# Varying a minibinder against microsporidian coatomer subunit zeta

The target is coatomer subunit zeta from Microsporidia.

Target sequence: MLEILDIDGLLILDTNYNRIYGRTYTSNSLELSTLKGIKEFPAVTKDHIVLQKVLNDTIVVFYGSKEANEVFLNHMLNVFCSALAQLFKGEVSLQLVDEKYDYMVLMIEYFVYEGMFRAENAEDVVAKVPKRNFEDLKGMPIPKGFSSIFKKVKIFK

Starting minibinder: SLTIKERLKIRMERYFDEVKDAVVKAAKEDGKSEDEIEDFLKQLRKFVIKGFFSNHFDIYARILRDE

Every structure and outcome here is a computed prediction, with no laboratory measurement behind it.

## 1. Ser1Gln/Leu44Asp/Val48Gly

Ser1Gln/Leu44Asp/Val48Gly underperforms the starting design badly in silico, and no reliable placement on the target emerges. In the binder's second helix, Leu44 originally rests on target Met140 and Val48 grazes Leu137, while the terminal Ser1 brushes Arg19. A charge beside a nonpolar patch and a helix-weakening glycine are both plausible liabilities.

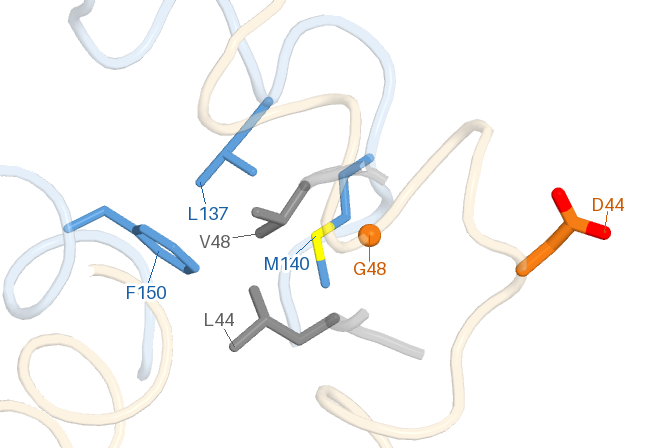
Leu44Asp and Val48Gly, overlaid on the earlier design's pose near target Leu137, Met140 and Phe150, with old side chains gray, new ones orange and target residues blue. Each close-up shows one of several predicted models, with close polar atoms joined by dashes; the description keeps to bonds found in a majority of the models.

## 2. Glu18Met/Ala22Ile/Tyr60Phe

Glu18Met/Ala22Ile/Tyr60Phe comes out far behind the starting design in the prediction, again with an uncertain pose. Phenylalanine lacks the hydroxyl with which binder Tyr60 hydrogen-bonds to target Arg132 and the Asp102 backbone. Isoleucine may also crowd target Val153, where Ala22 fits, whereas Glu18 has no stable partner to lose. No single change can be blamed.

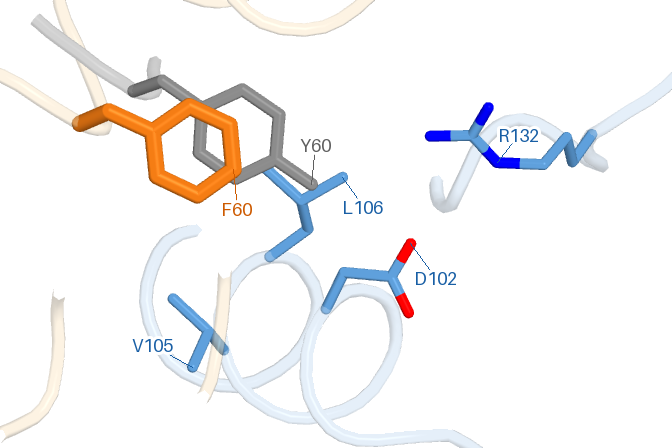
Tyr60Phe beside target Asp102, Val105, Leu106 and Arg132.

## 3. Arg7Lys/Glu18Arg/Arg62Lys

Arg7Lys/Glu18Arg/Arg62Lys is predicted to impair binding severely and yields no dependable pose. In the starting design, Arg7 hydrogen-bonds to the backbone of target Ile20 and lies against Tyr101, and Arg62 pairs with target Glu109 beside Tyr113. Lysine keeps the charge but lacks arginine's flat, hydrogen-bonding guanidinium group, which may matter at either site.

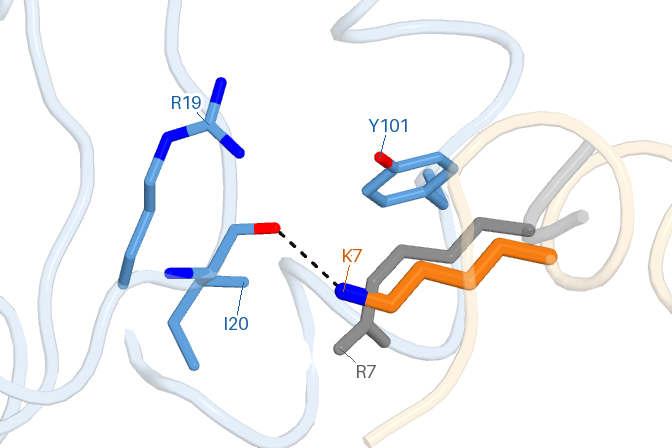
Arg7Lys near target Arg19, Ile20 and Tyr101.

## 4. Ile4Thr/Arg11Gln/Gln43Trp

Ile4Thr/Arg11Gln/Gln43Trp outperforms the starting design by a wide margin in silico and becomes the current lead.

In the second helix, Gln43 only skims target Met140 and Pro141. Trp43 spreads across Leu137, Met140, Pro141, Ile142, Pro143 and Phe150 and hydrogen-bonds to the Pro141 backbone. A broad ring bearing an NH donor seems well suited to this nonpolar loop.

In the first helix, Gln11 trades arginine's salt bridge with target Asp102 for hydrogen bonds to that residue's side chain and backbone, and keeps the bond to the Glu99 backbone. Thr4 still touches target Tyr21. Tryptophan adds the most visible contact, but the credit belongs to the set.

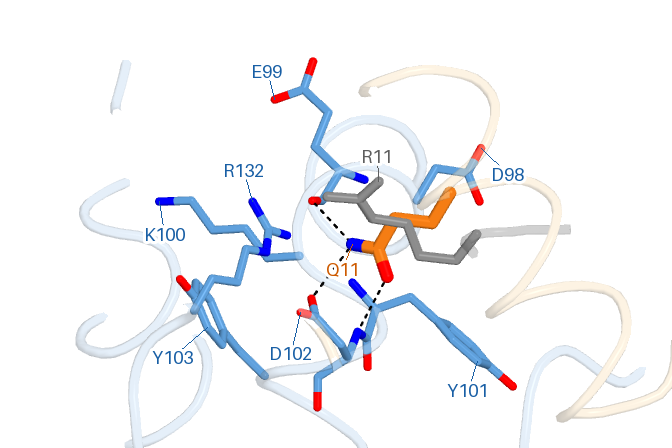
Arg11Gln among target Glu99, Tyr101, Asp102 and Arg132.

## 5. His56Arg

His56Arg is expected to enhance affinity and is carried forward as the current lead. From the loop before the binder's third helix, histidine touches target Leu106 and Pro130. Arginine keeps both and adds a salt bridge to Asp102 and a hydrogen bond to the Pro130 backbone. Its reach and donor groups apparently outweigh the cost of lying against the positive target Arg132.

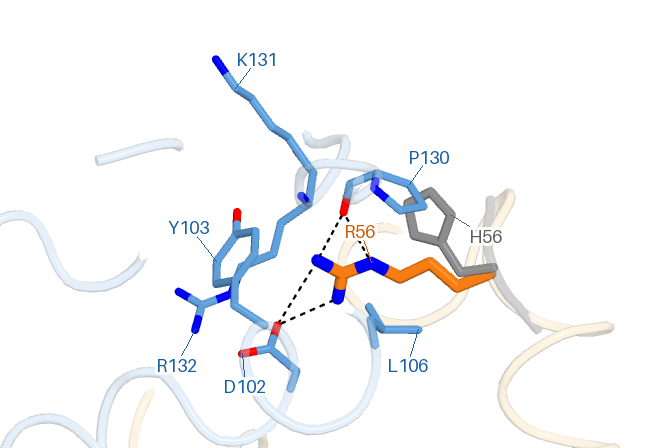
His56Arg beside target Asp102, Leu106, Pro130 and Arg132.

## 6. Trp43Met/Arg56Ser/Asp66Pro

Trp43Met/Arg56Ser/Asp66Pro is far inferior to the current lead by the score. Met43 loses target Leu137, Ile142, Phe150 and the backbone hydrogen bond, while the short Ser56 retains only Leu106. Pro66 gives up the salt bridge to target Arg23 and may distort the end of the third helix. Any of these losses could contribute.

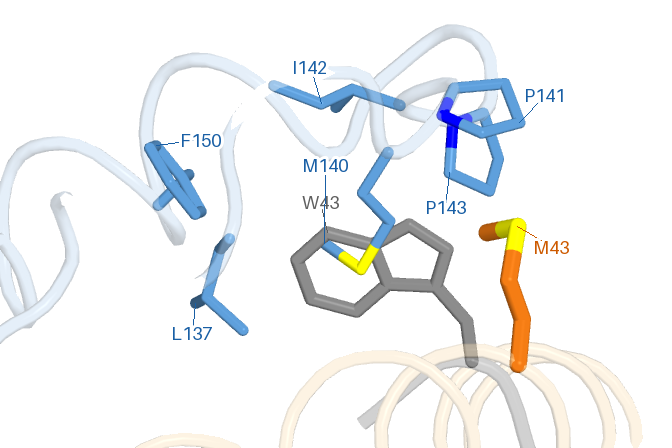
Trp43Met against target Leu137, Met140, Pro141, Ile142, Pro143 and Phe150.

## 7. Ser1Arg/Val19Glu/Tyr60Leu

Ser1Arg/Val19Glu/Tyr60Leu is expected to reduce affinity sharply relative to the current lead. Ser1's hydrogen bond to the backbone of target Arg19 gives way to a close approach of like charges. Glu19 puts a carboxylate against nonpolar target Val153 and Ile155, where valine looks the better match. Leu60 still meets target Leu106, as tyrosine does.

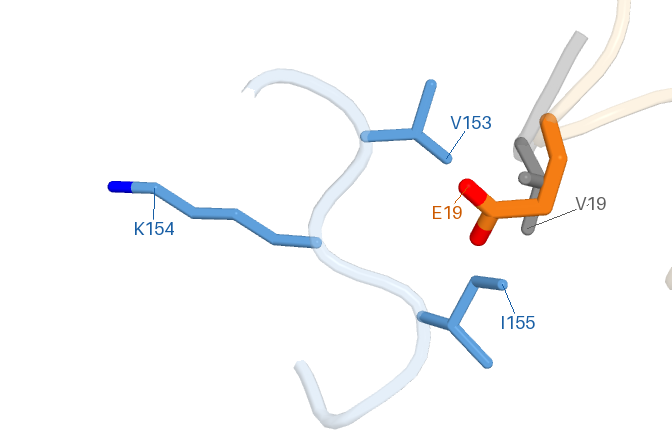
Val19Glu beside target Val153, Lys154 and Ile155.

## 8. Ile63Val

Ile63Val comes out level with the current lead in the prediction and is not kept. The smaller side chain, in the third helix, still meets target Val105 and Glu109 and also touches Tyr21, so either branched residue appears adequate. Binder Arg56 loses its salt bridge to target Asp102 here, suggesting that this bond is not its whole value.

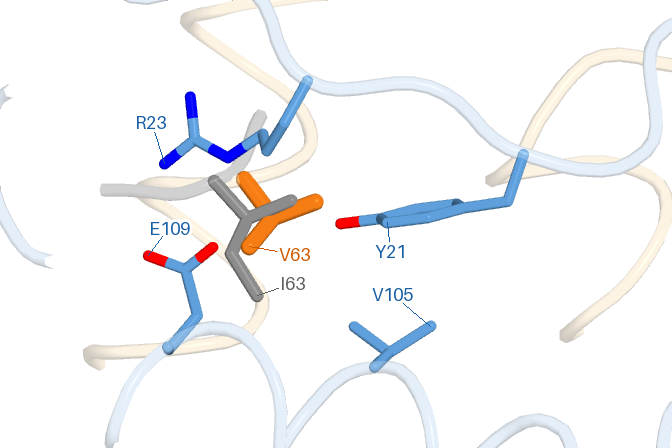
Ile63Val among target Tyr21, Arg23, Val105 and Glu109.

## 9. Glu36Arg/Trp43Phe/Asp66Pro

With Glu36Arg/Trp43Phe/Asp66Pro, the design greatly underperforms the current lead in silico. Phe43 covers much of the same patch but misses target Leu137 and has no donor for the Pro141 backbone. Pro66 again abandons target Arg23, and binder Lys50 loses its bonds to Asp136 and Lys138. Arg36 stays on target Phe146 and gains a bond to the Lys144 backbone, which evidently does not compensate.

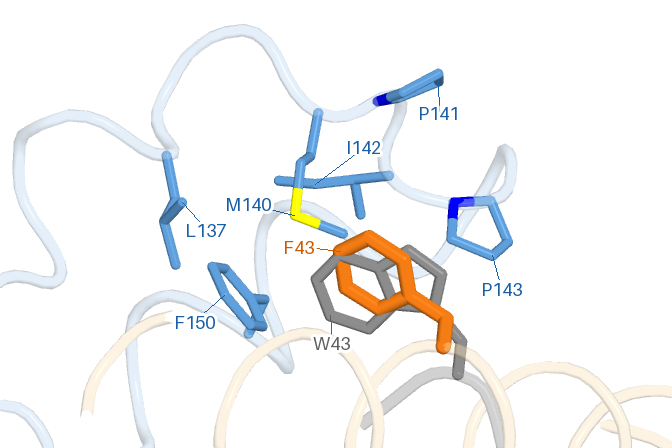
Trp43Phe near target Leu137, Met140, Pro141 and Phe150.

## 10. Val23Leu/Ala27Asn/Trp43Phe

Val23Leu/Ala27Asn/Trp43Phe falls well behind the current lead in the prediction. Leu23 extends from target Val153 onto Ile149 and Phe150, and Asn27 presses on Phe146 and Ile149, yet Phe43 now reaches only Pro143. The bulkier first-helix residues may displace the target segment that tryptophan otherwise holds.

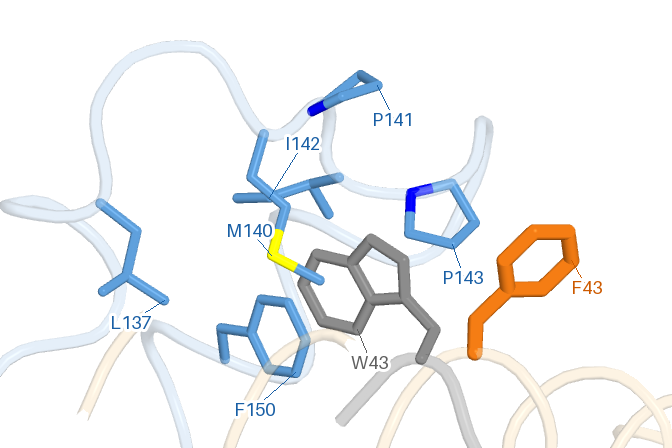
Trp43Phe with target Met140, Pro141, Pro143 and Phe150.

## 11. Gln11His/Glu36Pro/Lys50Glu

Gln11His/Glu36Pro/Lys50Glu is predicted to impair binding heavily against the current lead. His11 still bonds to the side chain of target Asp102, but its backbone partner shifts from Glu99 and Asp102 to Asp98. Glu50 forfeits lysine's salt bridge to target Asp136 and its bonds to the Asp136 and Lys138 backbones, as a charge reversal would suggest. Pro36 keeps target Phe146 but may strain the second helix.

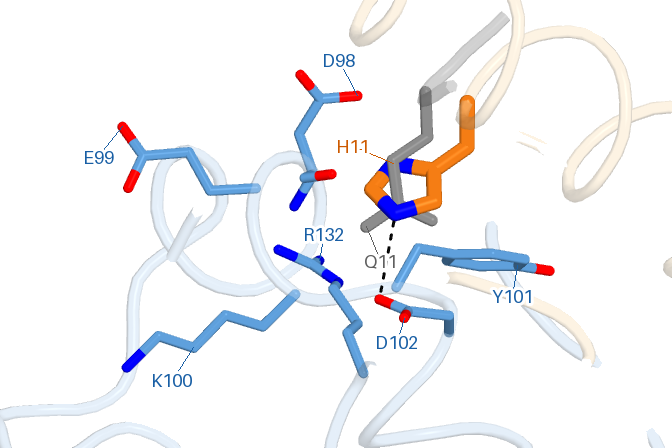
Gln11His near target Asp98, Glu99, Tyr101 and Asp102.

## 12. Tyr15Ile

Tyr15Ile is about even with the current lead by the score, so tyrosine stays. Isoleucine loses the hydrogen bond to the backbone of target Ile155, but keeps Phe134 and picks up Arg132. Nonpolar contact seems sufficient at this first-helix position.

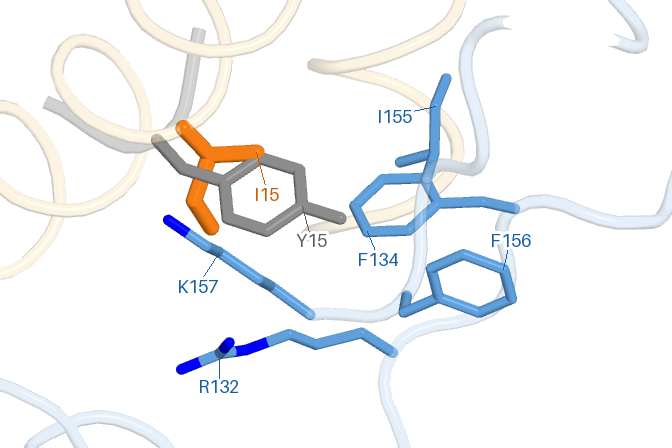
Tyr15Ile beside target Arg132, Phe134 and Ile155.

## 13. Leu8Tyr

Leu8Tyr alone is expected to reduce affinity substantially from that of the current lead. Leucine, in the first helix, nestles against target Tyr101 and Asp102, whereas tyrosine touches only Asp102. The longer, rigid side chain probably fits this space poorly.

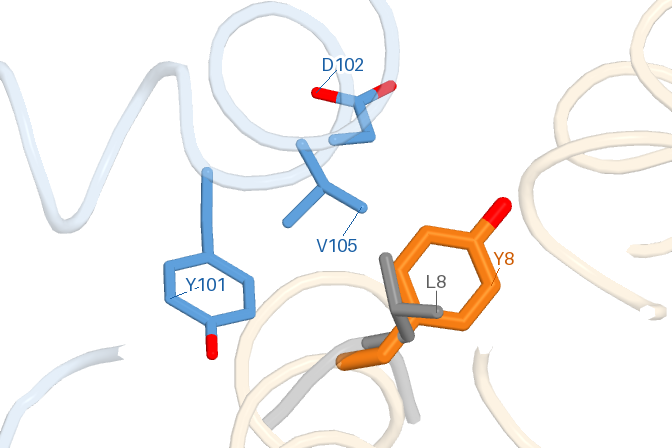
Leu8Tyr next to target Tyr101, Asp102 and Val105.

## 14. Arg56Glu

Arg56Glu is markedly inferior to the current lead by the score. Glutamate keeps target Leu106 and Pro130 and bonds to Tyr110, but can neither pair with Asp102 nor donate to the Pro130 backbone. Binder Lys50 also lets go of target Asp136. Despite the neighboring Arg132, this part of the target appears to prefer a positive donor to an acid.

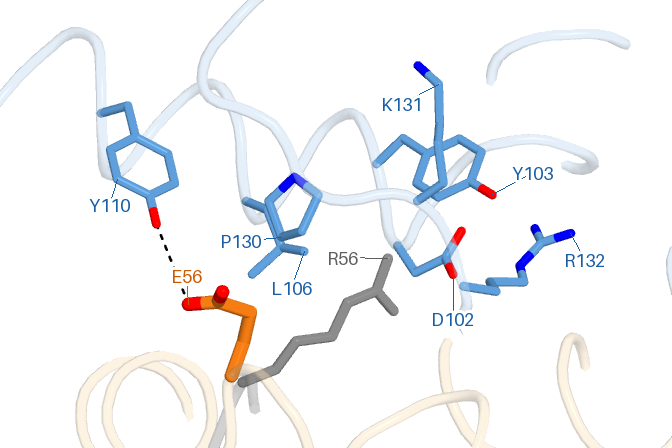
Arg56Glu among target Asp102, Leu106, Tyr110, Pro130 and Arg132.

## 15. Ala27Gly

Ala27Gly leaves predicted binding essentially unchanged, and the current lead stands. Alanine only brushes target Phe146 and Ile149, and glycine still grazes Ile149 as binder Ala26 moves into contact with it. The methyl group apparently contributes little.

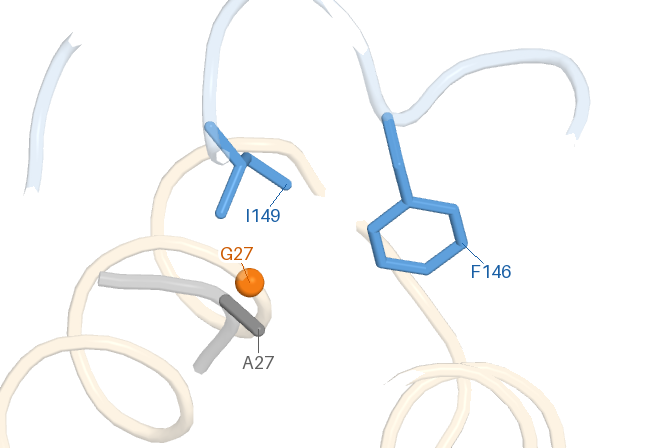
Ala27Gly near target Phe146 and Ile149.

## 16. Tyr60Trp

Tyr60Trp roughly matches the current lead in silico and is not adopted. In the lead, Tyr60 simply rests on target Leu106, without its original hydrogen bonds. Tryptophan adds Asp102 and Val105, but binder Arg62 leaves target Tyr113 and binder Asp66 loses its salt bridge to Arg23. The gains and losses may cancel.

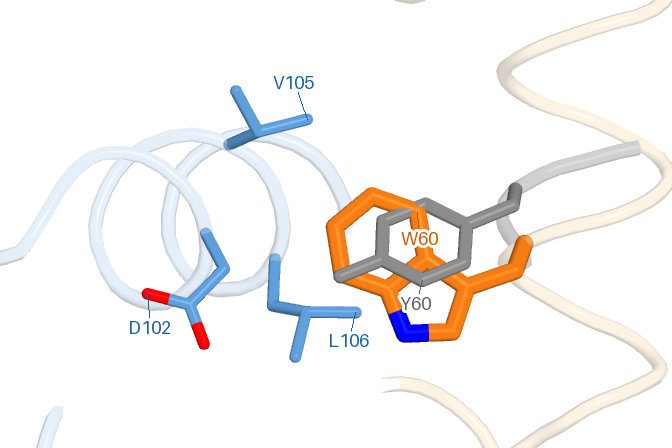
Tyr60Trp against target Asp102, Val105 and Leu106.

## 17. Gln11Glu/Tyr15Phe/Phe40Tyr

Gln11Glu/Tyr15Phe/Phe40Tyr ties approximately with the current lead in the prediction and is set aside. Glu11 bonds to the backbones of target Tyr101 and Asp102 and pairs with Arg132, perhaps offsetting repulsion from Asp102. Phe15 swaps a hydrogen bond for nonpolar contact with target Ile155. Tyr40 bonds to the backbones of target Lys144 and Gly145, while binder Lys32 loses its own bond to Gly145.

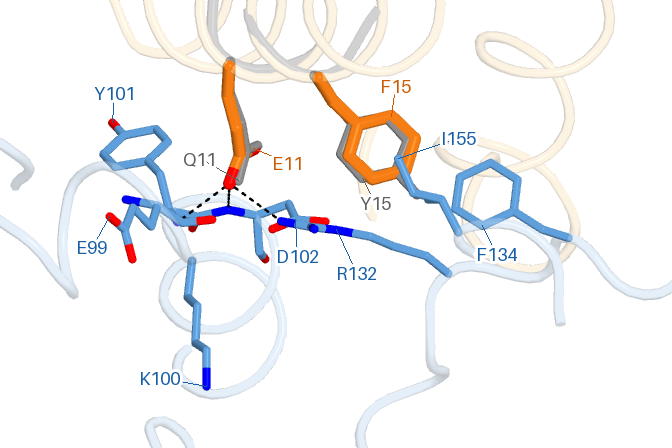
Gln11Glu and Tyr15Phe near target Tyr101, Asp102, Arg132, Phe134 and Ile155.

## 18. Arg7Val/Lys32Trp/Arg56Trp

Arg7Val/Lys32Trp/Arg56Trp underperforms the current lead by a large margin in silico. Val7 keeps target Tyr101 but no longer reaches Ile20. Trp32 lies on target Phe146 and Ile149 without lysine's bond to the Gly145 backbone, and Trp56 retains only Leu106. Each change gives up a backbone hydrogen bond, for which nonpolar contact seems a poor substitute.

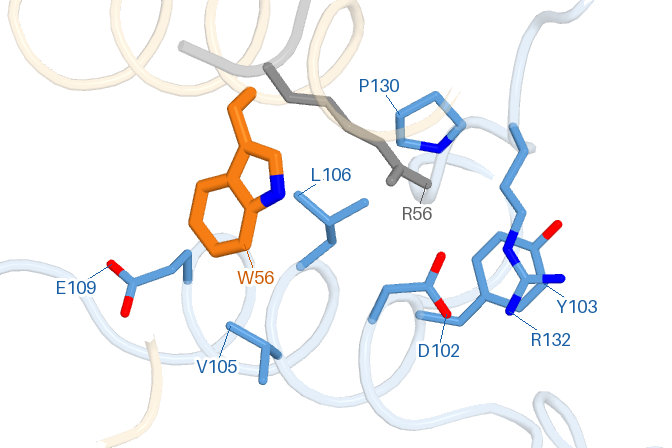
Arg56Trp near target Asp102, Leu106, Pro130 and Arg132.

## The best design and what the target asks of a binder

The best design is variant 5, carrying Ile4Thr/Arg11Gln/Gln43Trp/His56Arg. It is far superior to the start by the score, and its interface is modelled with confidence.

Final sequence: SLTTKERLKIQMERYFDEVKDAVVKAAKEDGKSEDEIEDFLKWLRKFVIKGFFSNRFDIYARILRDE

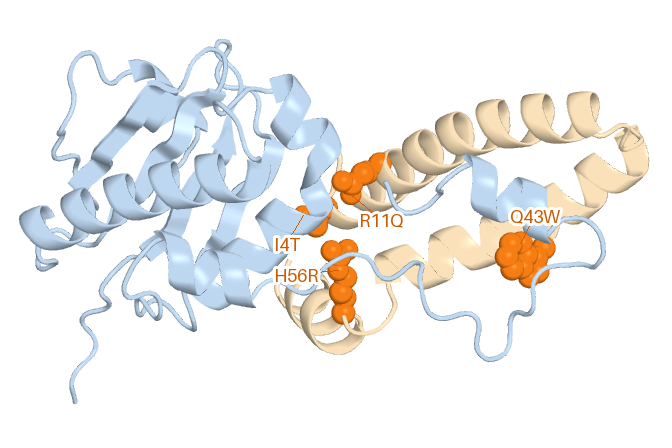
The final complex, with the target pale blue, the binder pale orange and side chains that differ from the start as orange spheres.

The predictions favor large nonpolar side chains on the target's Leu137–Phe150 stretch, supplied by binder Phe40, Trp43 and Phe47. Tryptophan at 43 offers both breadth and a backbone hydrogen bond, though it was never changed in isolation. Nearby, binder Lys50 complements target Asp136.

Around target Tyr101, Asp102 and Pro130, the predictions favor a compact leucine at binder position 8, a hydrogen-bonding residue such as glutamine at 11, and arginine at 56. Single changes support the choices at 8 and 56. Keeping binder Arg7 at the target's Ile20 backbone and Arg62 at Glu109 also looks prudent, on evidence from combined changes only.

There is more freedom elsewhere: the binder accepts isoleucine at 15, glycine at 27, tryptophan at 60 and valine at 63 with little predicted effect. The clearest things to avoid are tyrosine at 8 and glutamate at 56. Acids facing nonpolar patches, prolines in helices and an arginine beside target Arg19 are also suspect, although each appears only alongside other changes.